A binder for this site has to cover a long, mostly hydrophobic surface formed by two helices while accommodating the charged and polar groups along its edges and in the connecting loop. The target is a mitochondrial import inner membrane translocase subunit from jawed vertebrates (Gnathostomata). All structures and binding changes here are computational predictions, unconfirmed by measurement.

Target sequence: MAELGEADEAELQRLVAAEQQKAQFTAQVHHIIELCWDKCVEKPRNRLDSRTENCLSSCVDRFIDTALAITSRFAQIVQKGGQ

Starting design, an 88-residue helical minibinder: QSFFERAMLFPDSPDGLYYARLALKFRIMIYKKIAKALEKLMKALDPEEDEEMIEKLSTQKDNLDEMIEDAEEMLEVVEAEIAAERRQ

Computed backbone of the complex, before any changes:
């Protein structure tokens, strides 16, 4: 194999970085799941009542805004019409 | 402790299966909420000016769609196991 260029190596590094970013995003989502579960679910139960469901949903909504702020700083700019 | 670890506390009982079902339903709900938020943001962007941002959001959305499919398949298995337990 005589010819692997610097451009080919750089492209492989970008692909690896993209996979790591996907894993980091996935880990962040699961972290939110664990935090909200621990906050809203007091005991192991085999059923979910509406109070617990509302607590979980509200907890997640707050974290969705925060989690997207890191990637959505630019989306916030667009949402205001590109100021 | 994670909710999956709590399900392991009830390995041979319906309580563990119901707990796993509950945890999976919650996980799917969260994935779908985030995916919907990403789709809404992508629709607000300009395809000519925001091409790079749209690509980033689209990649995250595709990842979530895979996670949803995986979780829904696992939920199907748990639901089938619960149904089998009730027949016994």
């Amino acid at each position: 194999m005589a010819e692997l260029g610097e451009a080919d190596e750089a492209e492989l590094q970008r692909l690896v970085a993209a996979e790591q970013q996907k894993a980091q995003f996935t880990a962040q989502v699961h972290h939110i799941i664990e935090l909200c579960w621990d906050k809203c679910v007091e005991k192991p139960r085999n059923r979910l009542d509406s109070r617990t469901e509302n607590c979980l949903s509200s907890c997640v909504d707050r974290f969705i805004d925060t989690a997207l702020a890191i990637t959505s700083r630019f989306a916030q700019i667009v949402q205001k019409g590109g100021q | 402790q994670s909710f999956f670890e709590r399900a392991m506390l009830f390995p041979d009982s319906p309580d563990g299966l119901y707990y796993a079902r509950l945890a999976l339903k919650f996980r799917i709900m969260i994935y779908k909420k985030i995916a919907k938020a990403l789709e809404k943001l992508m629709k607000a962007l300009d395809p000519e000016e925001d091409e790079e941002m749209i690509e980033k959001l689209s990649t995250q959305k595709d990842n979530l769609d895979e996670m949803i499919e995986d979780a829904e398949e696992m939920l199907e298995v748990v639901e089938a196991e619960i149904a089998a337990e009730r027949r016994q």

Each variant makes a few swaps in the template, meaning the best binder so far, and is compared with it.

## Variant 1: p.Tyr19Ile + p.Lys33Ser + p.Gln60Ile

Binder Tyr19 hydrogen-bonds to target Trp37 and touches target Pro44. Binder Lys33 forms a salt bridge with target Asp61 and leans on target Ile64, while binder Gln60 rests on target Phe25.

Predicted binding is reduced, so the starting design remains the template. No reliable pose emerges to explain this, though losing the salt bridge is a plausible contributor.

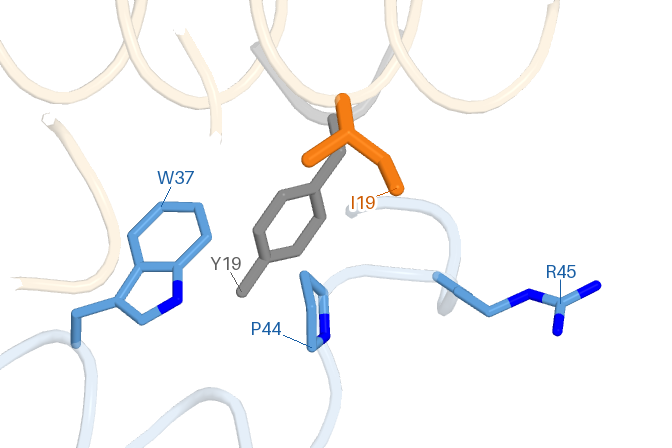
The p.Tyr19Ile swap beside target Trp37, Pro44 and Arg45, with the old side chain gray, the new one orange and target residues blue. These views use one predicted model apiece and draw its polar contacts as dashes; the text counts only contacts that most of the models share.

## Variant 2: p.Phe3Thr + p.Arg6Ile + p.Leu38Tyr

In the binder's first helix, Phe3 lies against target Ile33 and Trp37, and Arg6 pairs with target Asp38. Binder Leu38, in helix 2, has no lasting contact.

The swaps are predicted to be harmless, but bring no gain and are not kept. Thr3 hydrogen-bonds to target Trp37, Ile6 has no partner, and Tyr38 reaches target Phe25. Either the lost contacts matter little or the new ones offset them.

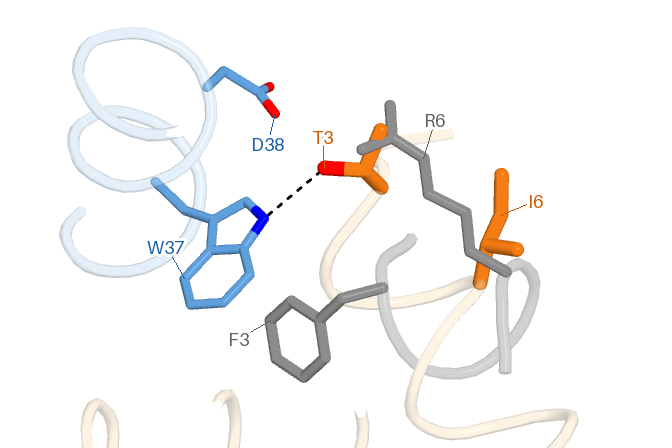
The p.Phe3Thr + p.Arg6Ile swaps near target Trp37 and Asp38, with the old binder laid onto the new pose.

## Variant 3: p.Tyr18Lys + p.Ile34Phe

On binder helix 2, Tyr18 touches Asn46 in the target loop, and Ile34 sits against target Val29 and Ile64.

Predicted binding is improved, and this becomes the template. Lys18 keeps the loop contact, while Phe34 retains its neighbors and adds target Phe25 and Ile32. The larger ring probably fills this hydrophobic patch better, although the two swaps are not tested separately.

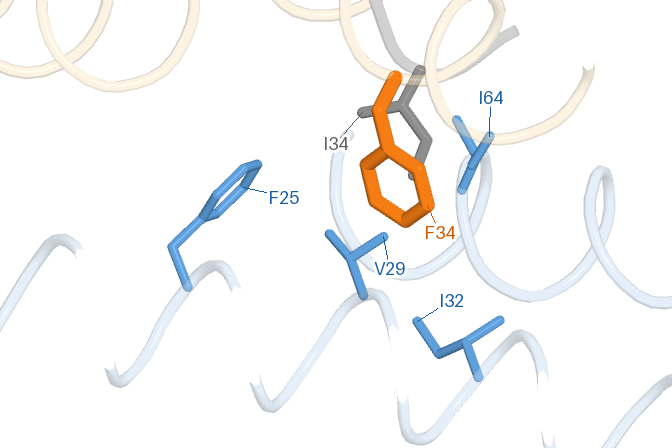
The p.Ile34Phe swap among target Phe25, Val29, Ile32 and Ile64.

## Variant 4: p.Tyr19Asn + p.Lys43Ala + p.Asn63Val

Binder Tyr19 still engages target Trp37 and Pro44, and binder Lys43 has no stable partner. In binder helix 3, Asn63 touches target Lys22 and hydrogen-bonds to target Thr26.

The set is predicted to be helpful and is carried forward. Asn19 only grazes target Arg45 and Asn46, Ala43 stays free, and Val63 meets target Lys22 and Phe25. Valine's nonpolar contact may outweigh the lost hydrogen bond, and the tyrosine appears dispensable.

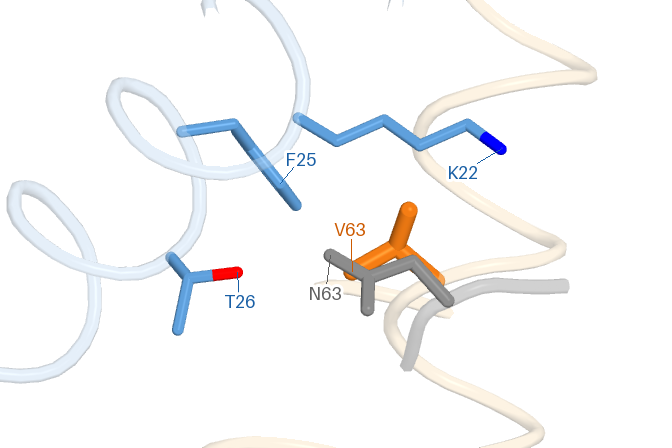
The p.Asn63Val swap with target Lys22, Phe25 and Thr26.

## Variant 5: p.Phe3Tyr + p.Phe26Tyr + p.Leu64Phe

Binder Phe3 touches target Trp37, binder Phe26 nestles among target Ile33, Trp37 and Leu56, and binder Leu64 meets target Phe25.

The combination is predicted to impair binding severely and is dropped. Tyr3 adds target Pro44 and Phe64 adds target Val29, but Tyr26 loses target Ile33, and binder Phe34 loses target Ile32. A hydroxyl may be costly in the greasy pocket around position 26, or the ring at 64 may crowd its neighbors.

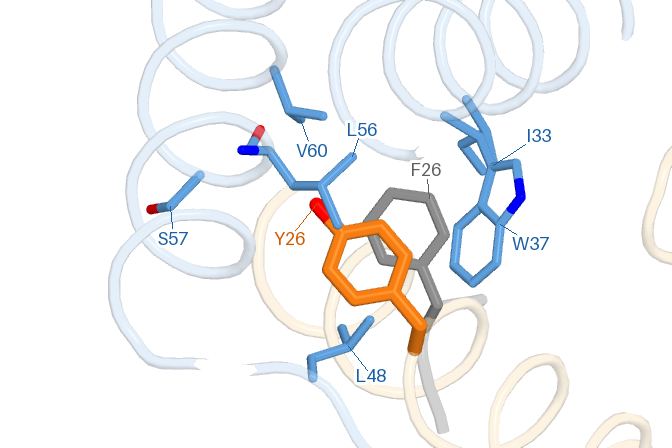
The p.Phe26Tyr swap among target Ile33, Trp37, Leu56 and Val60.

## Variant 6: p.Tyr31Asn + p.Leu64Met

Binder Tyr31 lies over target Val29 and His30, hydrogen-bonding to the latter. Binder Leu64 contacts target Phe25.

Predicted binding is greatly reduced, and the template stands. Asn31 just brushes target Val29, which binder Met64 and Met67 now both reach. Losing the ring is a tempting explanation, but altered packing around position 64 could equally be responsible.

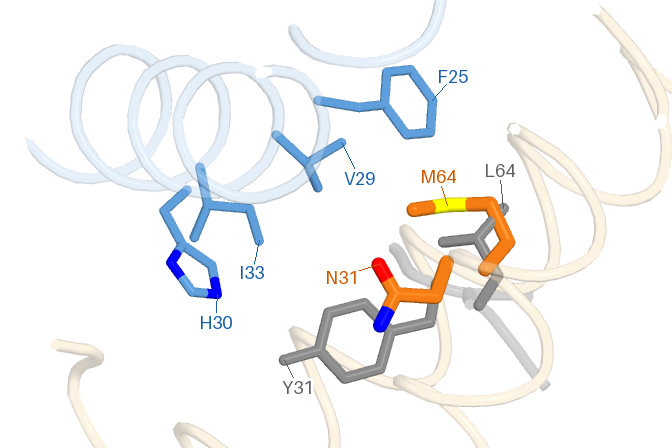
The p.Tyr31Asn + p.Leu64Met swaps beside target Phe25, Val29, His30 and Ile33.

## Variant 7: p.Arg27Gln + p.Ile30Ala

Midway along binder helix 2, Arg27 skims target His30 and Ile33, while Ile30 presses on target Ile33 and Val60.

This pair is predicted to improve binding and joins the template. Gln27 remains peripheral, and Ala30 keeps the same partners despite its size. Binder Ala23 now meets target Trp37, as binder Leu22 leaves that ring for target Arg45 and Arg47. A smaller side chain may let the helix settle better, and removing a positive charge could also contribute.

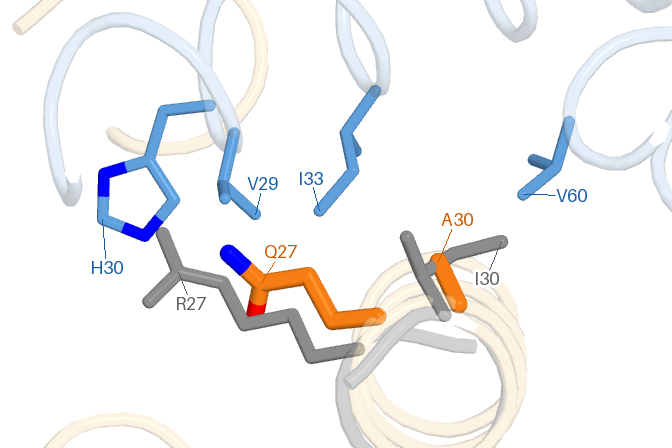
The p.Arg27Gln + p.Ile30Ala swaps with target Val29, His30, Ile33 and Val60.

## Variant 8: p.Tyr31Arg + p.Lys33Trp

Binder Tyr31 covers target Val29, His30 and Ile33. Binder Lys33 runs along target Val60, hydrogen-bonds to target Ser57 and pairs with target Asp61.

The swaps are predicted to be very harmful and are discarded. Arg31 makes only glancing contact, Trp33 touches target Ser57 and Val60 without either polar interaction, and the binder shifts its pose. A bulky neutral ring is probably a poor substitute for a cation beside the aspartate.

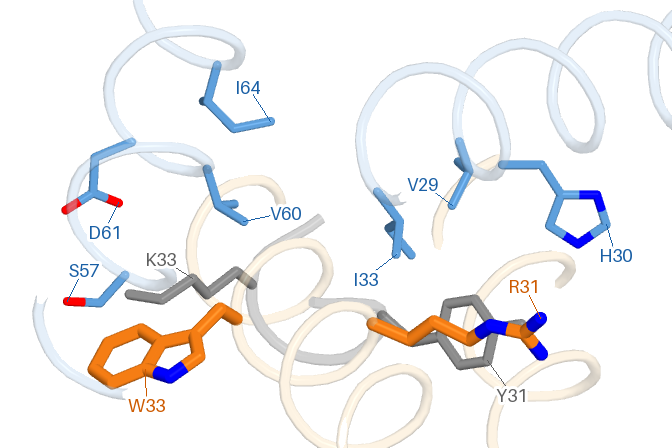
The p.Tyr31Arg + p.Lys33Trp swaps near target His30, Ile33, Ser57, Val60 and Asp61.

## Variant 9: p.Gln1Asn + p.Phe3Gln + p.Phe4Tyr

At the binder's N-terminus, Gln1 grazes target Glu34, Phe3 touches target Trp37, and Phe4 has no persistent contact.

Predicted binding is essentially unchanged, so the template stays. Asn1 is free, Gln3 hydrogen-bonds to the backbone of target Val41, Glu42 and Lys43, and Tyr4 lies against target Ile33, Glu34 and Trp37. The binder backbone also bonds to target Asp38. These additions may earn little because exposed hydrogen bonds compete with water.

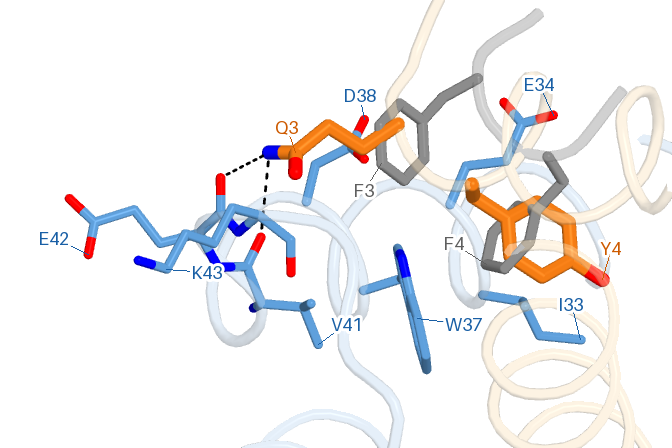
The p.Phe3Gln + p.Phe4Tyr swaps beside target Glu34, Trp37, Asp38 and Val41 through Lys43.

## Variant 10: p.Tyr31Gly + p.Leu41Asn

Binder Tyr31 spans target Val29, His30 and Ile33, whereas binder Leu41 hardly reaches target Leu68.

The pair is predicted to be harmless, though it is not adopted. Gly31 loses the tyrosine's contacts, Asn41 stays marginal, and the binder's N-terminal backbone gains hydrogen bonds to target Asp38. Unless those compensate, the tyrosine matters less than its contacts suggest. That moves suspicion toward position 64 in variant 6 and position 33 in variant 8.

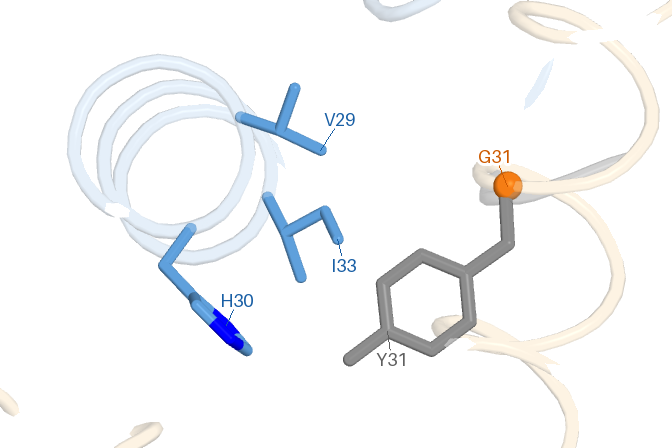
The p.Tyr31Gly swap opposite target Val29, His30 and Ile33.

## Variant 11: p.Lys33Arg + p.Asp50Leu + p.Gln60Glu

Binder Lys33 engages target Ser57, Val60 and Asp61. On binder helix 3, Asp50 has no stable contact and Gln60 touches target Phe25.

Predicted binding is improved, making this the template. Arg33 preserves the salt bridge, Glu60 stays on target Phe25, and Leu50 reaches target Val78. Binder Leu38 and Met53 also pick up target Leu68 and Thr71, respectively. Longer nonpolar coverage of that target helix is a plausible cause, though no swap is isolated.

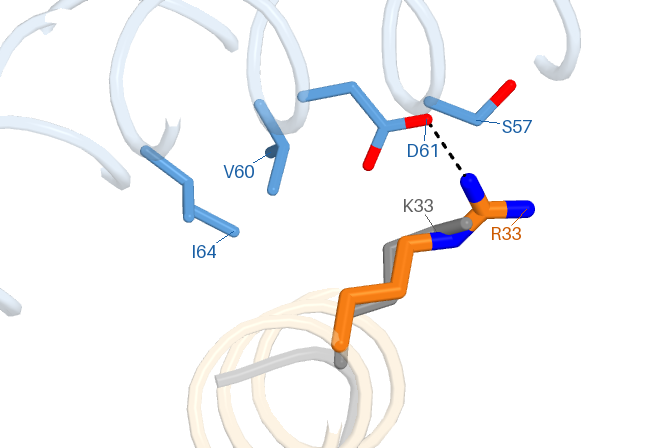
The p.Lys33Arg swap with target Ser57, Val60, Asp61 and Ile64.

## Variant 12: p.Leu22Asn + p.Leu41Met

Binder Leu22 lies along the target loop from Arg45 to Leu48, and binder Leu41 now touches target Thr71 and Ser72.

With predicted binding about unchanged, neither swap is kept. Asn22 hydrogen-bonds to the backbone of target Arg45 and Asn46 and still touches target Leu48. Met41 meets target Ala67, Leu68 and Thr71. The loop's available backbone seems to let polar bonds replace nonpolar contact.

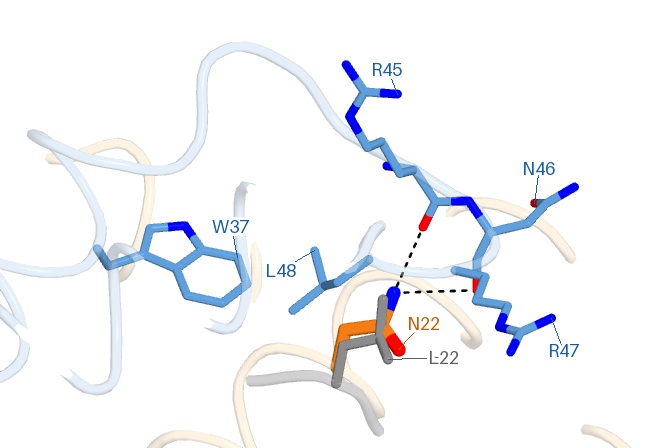
The p.Leu22Asn swap beside target Trp37 and Arg45 through Leu48.

## Variant 13: p.Phe26Gln + p.Leu57Ala

Binder Phe26 is surrounded by target Ile33, Trp37, Leu56 and Val60, while binder Leu57 only skims target Thr71.

These swaps are predicted to impair binding greatly and are rejected. The model gives no dependable pose. Putting an amide into a hydrophobic pocket is the likeliest cause, consistent with variant 5, although trimming Leu57 could also weaken the binder's own fold.

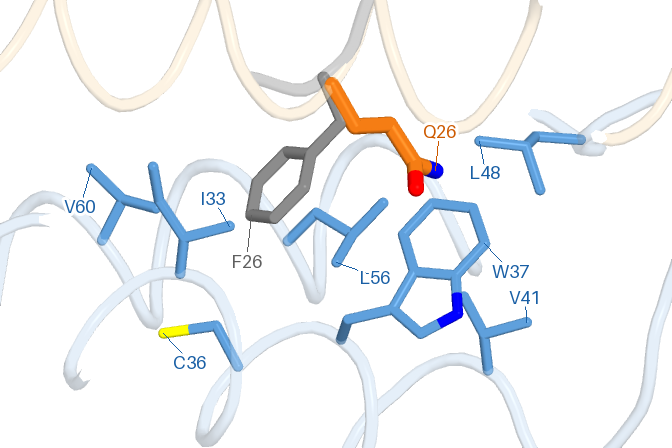
The p.Phe26Gln swap laid onto the template's pose, among target Ile33, Trp37, Leu56 and Val60.

## Variant 14: p.Lys25Glu + p.Glu60Gln

Binder Lys25 has no regular partner, and binder Glu60 rests against target Phe25.

The change is predicted to be neutral, and the template is retained. Glu25 remains out of contact and Gln60 keeps the same neighbor. The charge at 60 therefore seems unlikely to explain the gain in variant 11.

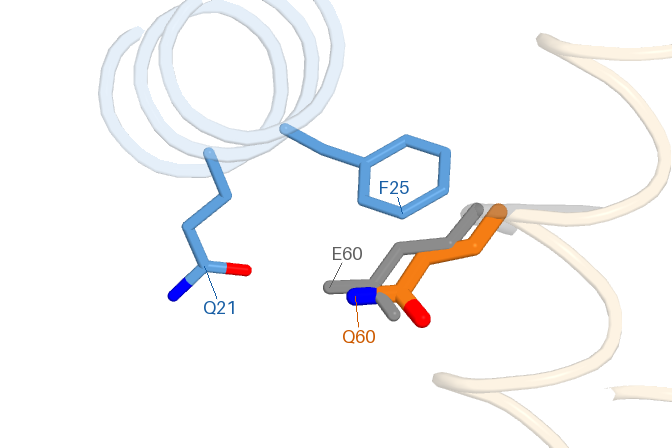
The p.Glu60Gln swap near target Gln21 and Phe25.

## Variant 15: p.Gln1Glu + p.Leu22Asn + p.Glu60Gln

Binder Gln1 is unengaged, binder Leu22 follows the target loop, and binder Glu60 touches target Phe25.

Predicted binding is effectively unchanged, so nothing carries forward. Glu1 finds no partner, Gln60 holds its contact, and Asn22 again bonds to the backbone of target Arg45 and Asn46. This supports an even trade at the loop.

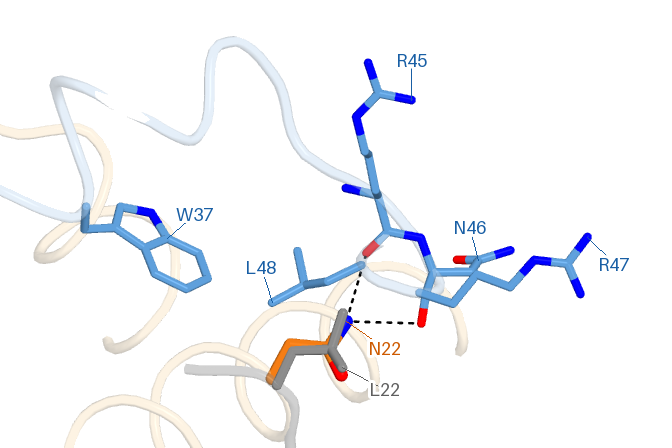
The p.Leu22Asn swap with target Trp37, Arg45, Asn46, Arg47 and Leu48.

## Variant 16: p.Ser2Asp + p.Arg33Gln + p.Leu64Arg

Binder Ser2 brushes target Glu34, and binder Arg33 touches target Ser57 while pairing with target Asp61. Binder Leu64 sits on target Phe25 and Val29.

Predicted binding is sharply reduced, and the variant is set aside. Without a trustworthy pose the cause is uncertain, but Gln33 cannot form the salt bridge, and Arg64 would bring a charge to a nonpolar patch.

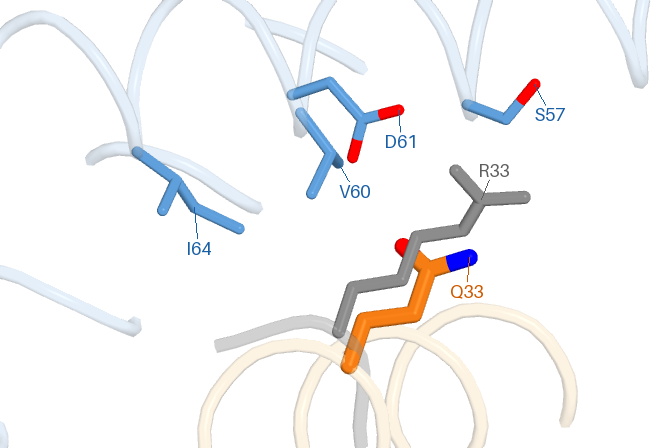
The p.Arg33Gln swap laid onto the template's pose, near target Ser57, Val60, Asp61 and Ile64.

## Variant 17: p.Leu22Pro + p.Arg33Lys + p.Glu60Gln

Binder Leu22 lines the target loop, binder Arg33 pairs with target Asp61, and binder Glu60 contacts target Phe25.

The set is predicted to be harmless without improving on the template, which stays. Pro22 touches target Asn46 and Leu48, Gln60 keeps its neighbor, and Lys33 maintains the salt bridge while hydrogen-bonding to target Ser57. Either cation appears to serve at position 33.

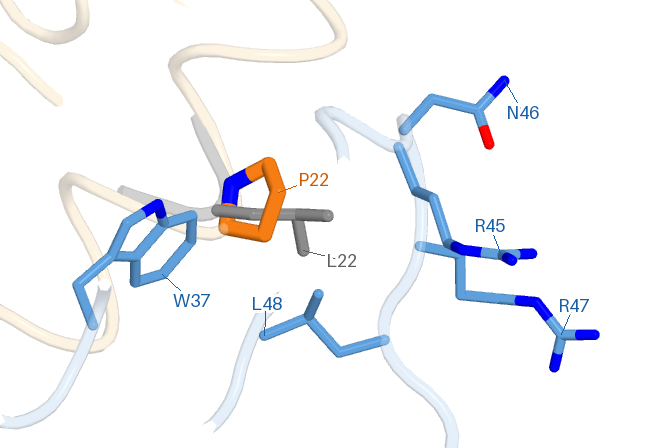
The p.Leu22Pro swap beside target Trp37 and Arg45 through Leu48.

## What this target wants

The best design is variant 11, with predicted binding greatly improved over the start and a confidently modelled interface. It carries p.Tyr18Lys + p.Tyr19Asn + p.Arg27Gln + p.Ile30Ala + p.Lys33Arg + p.Ile34Phe + p.Lys43Ala + p.Asp50Leu + p.Gln60Glu + p.Asn63Val.

Final sequence: QSFFERAMLFPDSPDGLKNARLALKFQIMAYKRFAKALEKLMAALDPEELEEMIEKLSTEKDVLDEMIEDAEEMLEVVEAEIAAERRQ

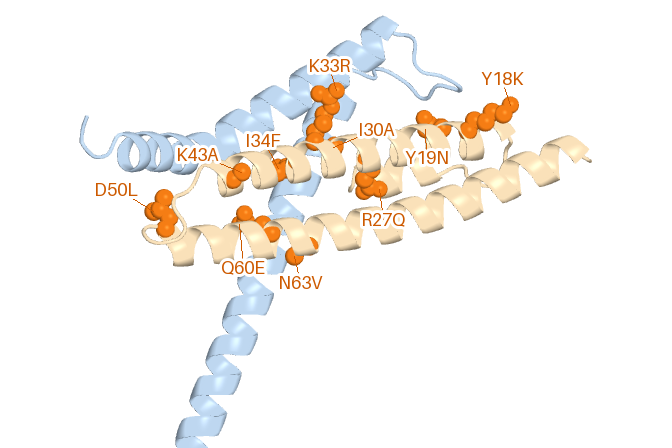
The final complex, with the target pale blue, the binder pale orange and side chains that differ from the start as orange spheres.

Because the swaps come in groups, preferences at single positions are inferences. The predictions favor a hydrophobic core on binder helix 2: Phe26 against target Ile33, Trp37, Leu56 and Val60, a small Ala30 beside it, and Phe34 against target Phe25, Val29 and Ile64. At the edge, they favor lysine or arginine at binder position 33, facing target Asp61. On binder helix 3, they favor Val63 and Leu64 around target Phe25, with Leu50 extending to target Val78.

There is more freedom at the binder's N-terminus and at positions 22 and 41. Position 60 accepts glutamine or glutamate, and position 31 tolerates glycine, although variants with asparagine or arginine there fare poorly. The swaps to avoid are those that add polarity at 26, remove the positive charge at 33, or put a longer, bulkier or charged side chain at 64, since every variant containing one has reduced predicted binding.